# Tuning a minibinder against a carboxymuconolactone decarboxylase family protein

The starting design is a helical minibinder of 73 residues with no reliably predicted position on its target, a carboxymuconolactone decarboxylase family protein from Alphaproteobacteria. Binding was never measured, so every structure and outcome here is a computed prediction.

Target sequence: MTRIRPLRREDVPELDEKYFKPYEASRGYVPNSNLVMARKPKILEAFRNLNRAIFDPDGKVPLDLLAMVGNVASRSAGCMYCVAHTANNSRKSGVGDDKIAALWEYETSPLFSEAERAALRFAQAAAAVPNTVTDEDVELLRAHFDEDAMTEILAVVCWYGFLNRWNDSLATELEPAAFEYADATIARKGWDAGKHRPKAKKAGAAE

Starting binder sequence: MDKSSINMKFDMLKLTVRRLRRSKSGDRREALANVAANLSFVLSQIGDRGEEYAEVKREAKELLEEVKEEVAK

Computed backbone of the complex, before any changes:
Amino acid sequence: MTRIRPLRREDVPELDEKYFKPYEASRGYVPNSNLVMARKPKILEAFRNLNRAIFDPDGKVPLDLLAMVGNVASRSAGCMYCVAHTANNSRKSGVGDDKIAALWEYETSPLFSEAERAALRFAQAAAAVPNTVTDEDVELLRAHFDEDAMTEILAVVCWYGFLNRWNDSLATELEPAAFEYADATIARKGWDAGKHRPKAKKAGAAE
Amino acid sequence: MDKSSINMKFDMLKLTVRRLRRSKSGDRREALANVAANLSFVLSQIGDRGEEYAEVKREAKELLEEVKEEVAK
Repeated sequence: MTRIRPLRREDVPELDEKYFKPYEASRGYVPNSNLVMARKPKILEAFRNLNRAIFDPDGKVPLDLLAMVGNVASRSAGCMYCVAHTANNSRKSGVGDDKIAALWEYETSPLFSEAERAALRFAQAAAAVPNTVTDEDVELLRAHFDEDAMTEILAVVCWYGFLNRWNDSLATELEPAAFEYADATIARKGWDAGKHRPKAKKAGAAE
Repeated sequence: MDKSSINMKFDMLKLTVRRLRRSKSGDRREALANVAANLSFVLSQIGDRGEEYAEVKREAKELLEEVKEEVAK
């Protein structure tokens, strides 16, 4: 149960038209995190605009790698809500189920290239609080990515820094579709929804 | 933190220690000190919770002491 009640889409029709209908068309649900942000429309608007800028299909780093960066950053932070969402985003970006399940072992699994390992290693270190990035981590990243691409990778880590804090503070309830994918794919690898587990909803609870 | 979050964070910290032990970077000592802070936080989240946390608690305590010694050198 989300600690700040998510708004109902029917109460925010302009935001629903602009942001939630398009999101639902692509993902099959509307994120409870965004329905809480809708309580402050300026936050939701800025959040959705920044999301588009970070996850830019015309950017230097492929979207599948950016989704996996978000997954490893969220694992490093311990946010099980964001781990489930980024696993689903990785699937939507074309990452196979076996590679998503292997993200926990990116350093050793043959499913990952050296460039992918460098990005995921950087993400793990950068997402830690306190931070554990070293000059060596950065130099290994630079061996595979120019500074514009490195900026795109860091932006994803910082993006999930915001979301990890948001969702863990709120115990944001996982949407069924995101829960079901994570349960089918990564639960046997140690993922558990914990406080984010979908719960039976009472009439009006989400209102 | 729930059990899954504790286990995941500890697993990632173990991998970070392995990485930093192999590193030749001049800043690895500061990064190891930050790992010690992260391990201390994990232990505080476990506290005296039940038997299902006993193994991760023991491992995290042992690793924390090793890392503290490495930082002190």

All mutations are in the binder. Each variant is built from, and compared with, the best design so far, called the current lead.

## Arg19→Asn

Problem: Arg19 lies in helix 1, with no assignable partner on the target. What happens when its long, positive side chain becomes a short, neutral amide?

Solution: The mutation is expected to make little difference, and Arg19 stays. The binder's position remains uncertain.

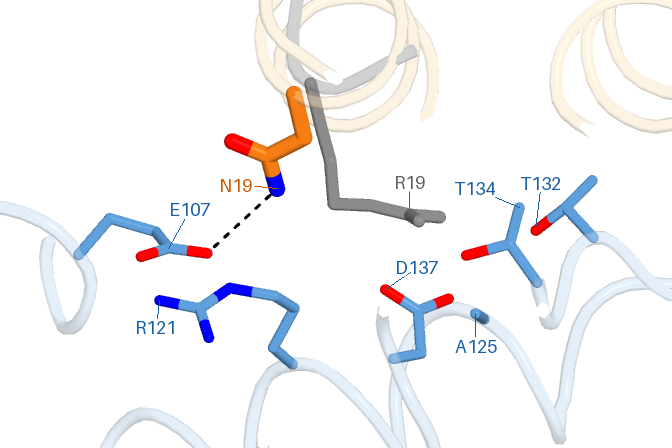
Arg19→Asn, with the old side chain gray, the new one orange and target residues, including Glu107, Arg121 and Asp137, blue. These views use one predicted model apiece and draw its polar contacts as dashes; the discussion ignores those that don't recur across predictions.

## Arg19→Lys

Problem: What if the same position keeps its charge but trades the broad guanidinium group for lysine's amine?

Solution: Lysine is expected neither to help nor to hurt, so the current lead stands. No dependable interface emerges.

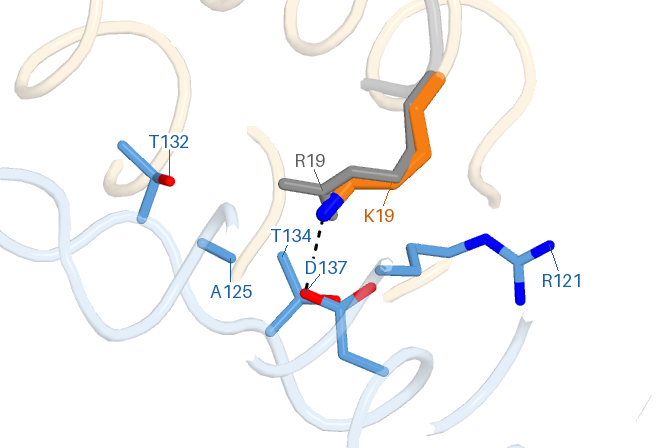
Arg19→Lys near target Arg121, Thr134 and Asp137.

## Ser4→Asn and Ser25→Arg

Problem: Ser4 in helix 1 and Ser25 in a loop have no established contacts. How does the binder fare with a larger amide at one and a positive charge at the other?

Solution: The pair is expected to hurt and is dropped. With the placement unresolved, no contact explains why.

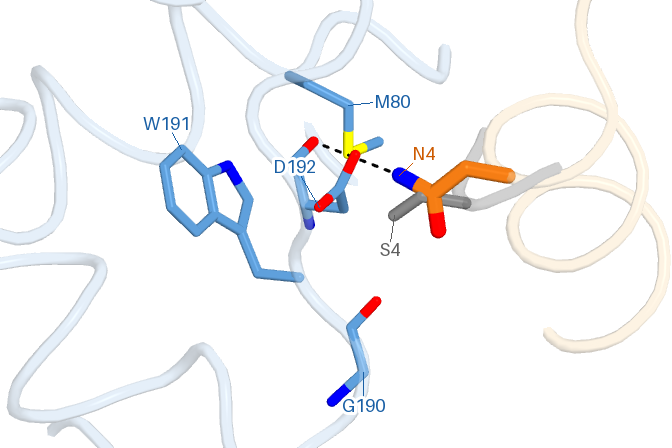
Ser4→Asn near target Met80, Trp191 and Asp192.

## Arg19→Glu and Arg28→Met

Problem: Like Arg19, Arg28 in helix 2 has no known partner. What comes of reversing the first charge and removing the second?

Solution: Together these mutations are expected to hurt, so both arginines remain. The variant has no trustworthy orientation, and either change could be responsible.

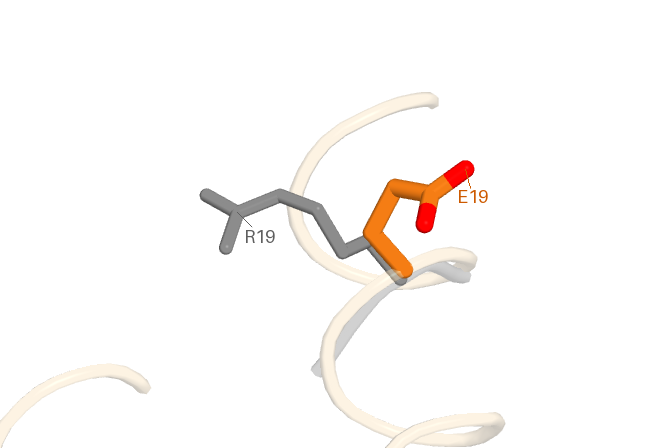
Arg19→Glu, with the old binder overlaid on the new pose and no target residue near enough to draw.

## Ser4→Asn and Ser25→Asn

Problem: Suppose the two serines, still without defined contacts, both become asparagine. Does extra polar bulk matter when no charge is added?

Solution: It is expected to hurt, and the variant is set aside. Its placement is too uncertain to reveal a cause.

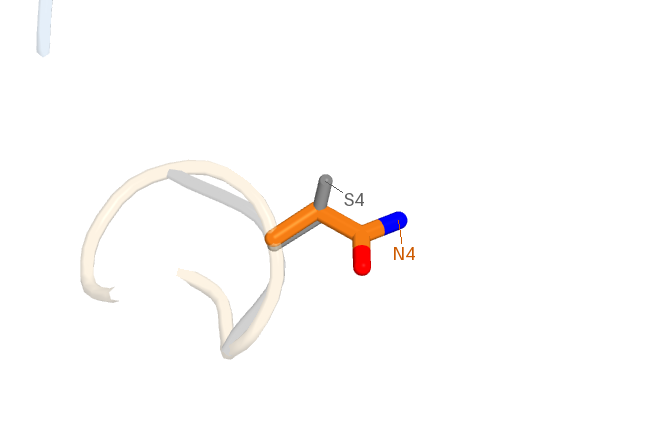
Ser4→Asn, with the old binder superimposed on the new pose and no target residue within drawing range.

## Asp2→His

Problem: Asp2 sits in the binder's opening loop, with no identifiable partner. What does replacing its negative charge with an imidazole ring do?

Solution: The expected effect is negligible. The binder still has no settled site, and Asp2 is retained.

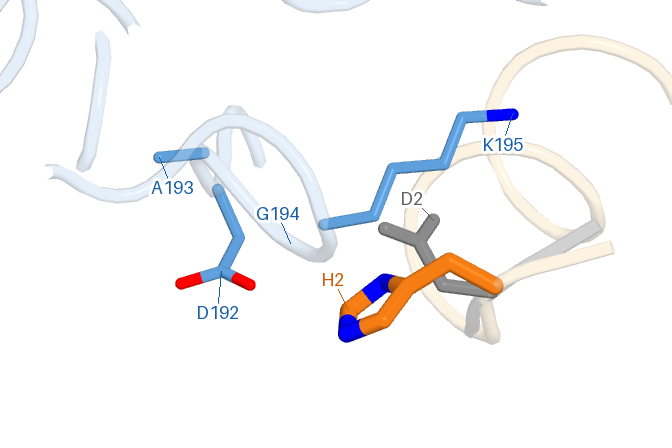
Asp2→His beside target Asp192, Gly194 and Lys195.

## Ser4→Ala

Problem: Ser4 has no reliable contacts in the current lead. What if it simply loses its hydroxyl group?

Solution: This is expected to help, and the variant becomes the current lead. The binder now takes a well-defined position, with Ala4 against target Met80 and Asp192. Alanine favors helices, and its methyl group plausibly suits the nonpolar methionine. The asparagine variants fit that reading, although both also changed position 25.

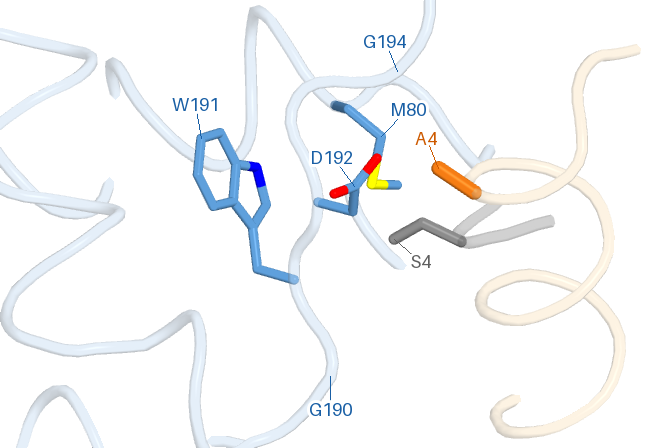
Ser4→Ala with target Met80, Trp191 and Asp192.

## Arg19→Gln and Asn34→Ala

Problem: Arg19 now rests against target Arg121 and forms a salt bridge with target Asp137. Asn34, in helix 2, touches target Pro130 and hydrogen-bonds to the backbone of target Asn131. How do glutamine and alanine compare?

Solution: The combination is expected to help, and both mutations carry forward. Gln19 hydrogen-bonds to target Tyr106, Glu107 and Gln124 while still touching Arg121, and Ala34 keeps the proline contact. Elsewhere, binder Arg22 gains a salt bridge to target Glu107, and binder Leu15 meets target Gln124, which loses its backbone hydrogen bond with binder Met12.

Glutamine may ease repulsion from target Arg121 while reaching several polar partners, but its contribution cannot be separated from alanine's.

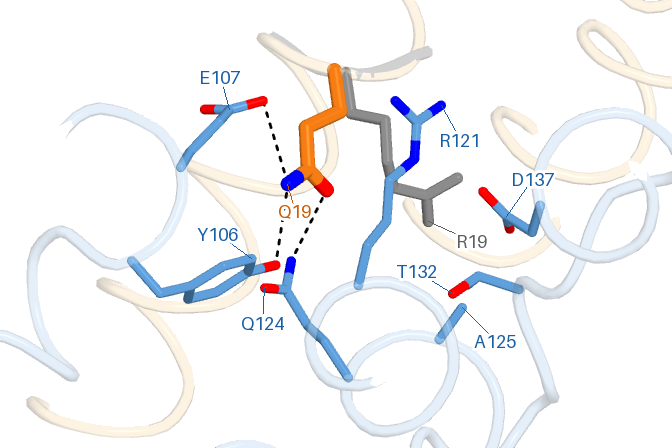
Arg19→Gln among target Tyr106, Glu107, Arg121 and Gln124.

## Met8→Phe and Asp27→Glu

Problem: Met8 in helix 1 nestles against target Arg75, Met80 and Trp104. The binder's loop residue Asp27 touches target Thr134 and Asp135, hydrogen-bonding to the latter's backbone despite their like charges. What follows from an aromatic ring and a longer acid?

Solution: The variant is expected to hurt badly and is discarded. The binder loses its defined position. A rigid ring may not fit where methionine bends, or glutamate may overshoot the backbone hydrogen bond.

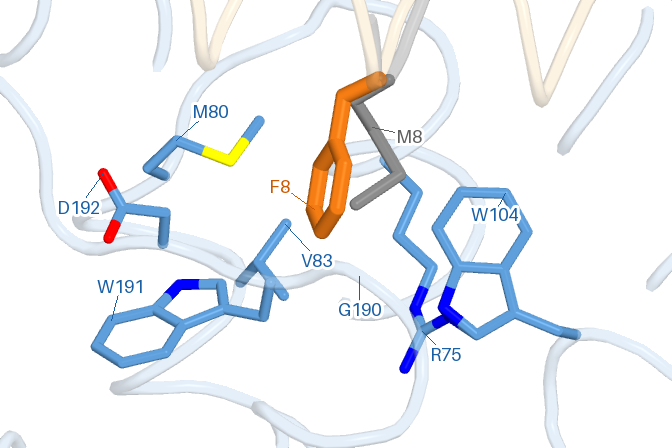
Met8→Phe among target Arg75, Met80, Trp104 and Trp191.

## Met12→Leu and Ala34→Phe

Problem: Met12 in helix 1 contacts target Arg75, Ser76 and Gln124, while Ala34 lies against target Pro130. How does the interface respond to branching at one site and a large ring at the other?

Solution: These mutations are expected to hurt severely, and neither is kept. The placement becomes uncertain. Crowding at the proline is plausible, though leucine could also fit poorly.

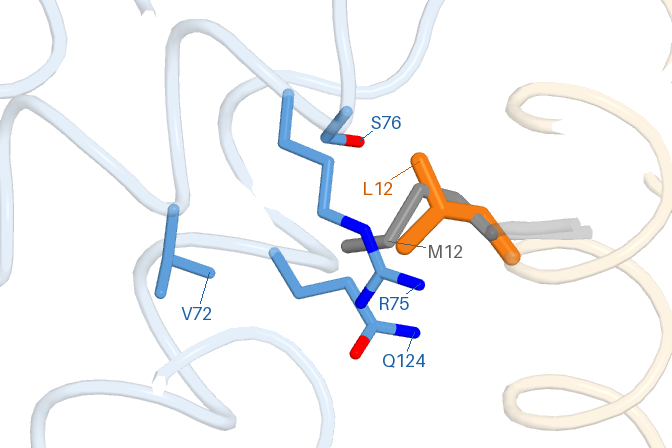
Met12→Leu beside target Val72, Arg75, Ser76 and Gln124.

## Asn38→Gln and Val42→Ile

Problem: In helix 2, Asn38 hydrogen-bonds to the backbone of target Pro130, and Val42 makes no lasting target contact. What does one more carbon in each side chain do?

Solution: The pair is expected to help and joins the current lead. Gln38 preserves the hydrogen bond and adds packing against target Val129 and Pro130, while binder Lys9 gains contact with target Ala77 and Gly78. Glutamine's reach is a likely contributor. Ile42 has no consistent target partner, but could act within the binder.

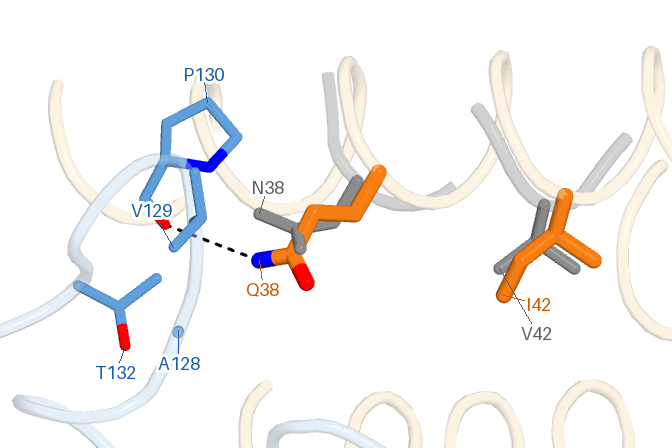
Asn38→Gln and Val42→Ile, shown with target Ala128, Val129, Pro130 and Thr132.

## Glu30→Lys

Problem: Glu30 in helix 2 has no persistent contact with the target. What is the effect of reversing its charge?

Solution: The reversal is expected to help, so Lys30 is adopted. It too lacks a regular partner, leaving the gain unexplained by contacts. Longer-range attraction to acidic target residues is one possibility.

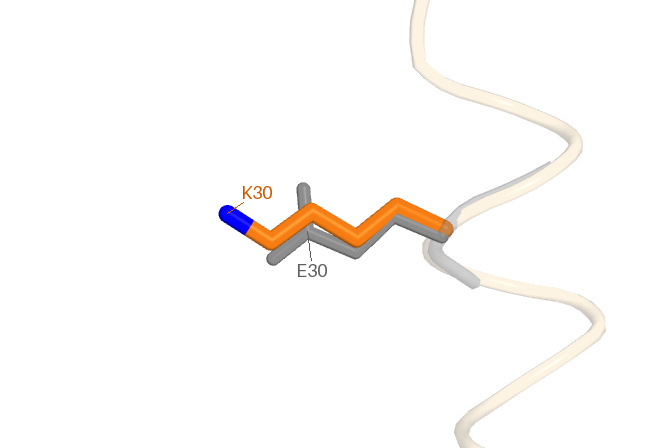
Glu30→Lys, with no target residue close enough to show.

## Ala31→Val

Problem: Ala31 in helix 2 sits against target Thr132. What happens when its methyl group grows into a branched side chain?

Solution: Valine is expected to hurt greatly, and alanine stays. Val31 still touches the threonine, but binder Leu15, Arg22 and Ala37 lose their respective contacts with target Tyr106, Glu107 and Pro130. The added bulk may act as a wedge, shifting both helices.

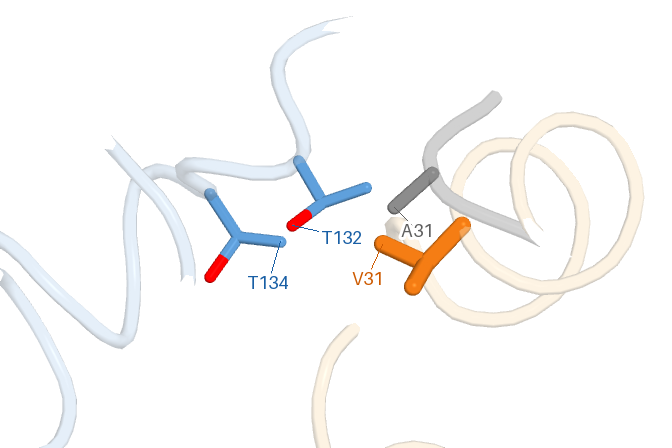
Ala31→Val next to target Thr132 and Thr134.

## Asp27→Asn

Problem: Asp27 contacts target Thr134 and hydrogen-bonds to the backbone of target Asp135, close to that residue's negative charge. How does a neutral side chain of similar shape fare?

Solution: The swap is expected to hurt substantially and is rejected. Asn27 holds no stable target contact, and binder Met8 loses touch with target Trp191. A carboxylate is a stronger hydrogen-bond acceptor than an amide, which may outweigh the nearby repulsion.

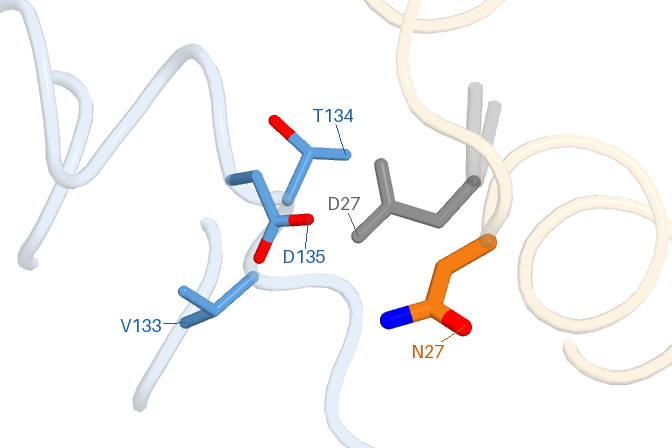
Asp27→Asn beside target Val133, Thr134 and Asp135.

## Ala31→Gln and Gln38→Met

Problem: Ala31 meets target Thr132, while Gln38 lies along target Val129 and Pro130 and hydrogen-bonds to the proline's backbone. What if the first becomes long and polar, and the second nonpolar?

Solution: This pairing is expected to hurt sharply, leaving the current lead in place. The binder can no longer be positioned reliably. Gln31 may crowd the surface, as suspected for valine, and methionine cannot donate the hydrogen bond; either could matter.

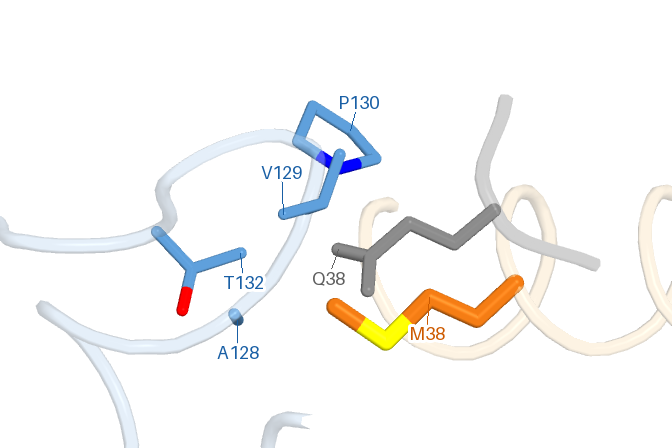
Gln38→Met near target Ala128, Val129 and Pro130.

## The final design and what the target wants

The best design is the Glu30→Lys variant, which also carries Ser4→Ala, Arg19→Gln, Asn34→Ala, Asn38→Gln and Val42→Ile. It is predicted to be far better than the start, with a confidently modelled interface.

Final binder sequence: MDKASINMKFDMLKLTVRQLRRSKSGDRRKALAAVAAQLSFILSQIGDRGEEYAEVKREAKELLEEVKEEVAK

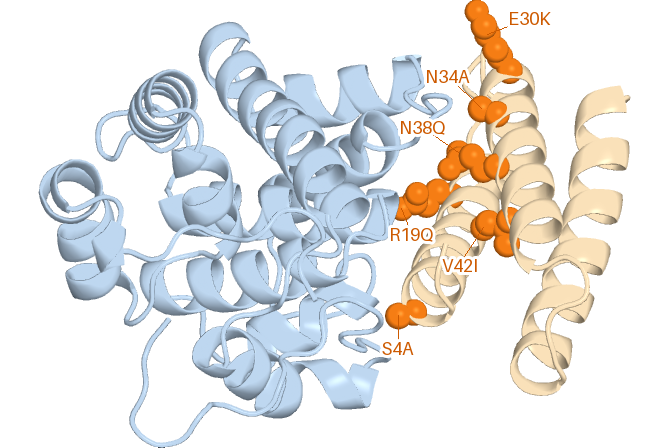
The final complex, with the target pale blue, the binder pale orange and side chains that differ from the start as orange spheres.

Along binder helix 1, the predictions favor a small, nonpolar residue at position 4, against target Met80. They are consistent with flexible methionines at 8 and 12 near target Arg75, and a long, neutral amide at 19 reaching target Tyr106, Glu107 and Gln124. Binder Leu15 adds packing and Arg22 a salt bridge, though neither was varied.

In the binder's loop and helix 2, the predictions favor aspartate at 27 for the backbone of target Asp135, lysine over glutamate at 30, and small alanines at 31 and 34 against target Thr132 and Pro130. Glutamine at 38 combines packing with a hydrogen bond to the target backbone. The preferences at 8, 12, 19, 34 and 38 rest on paired mutations and are less certain.

The clearest changes to avoid are valine at 31 and asparagine at 27, each expected to hurt greatly on its own despite looking conservative. Aromatic rings at 8 and 34 also warrant caution.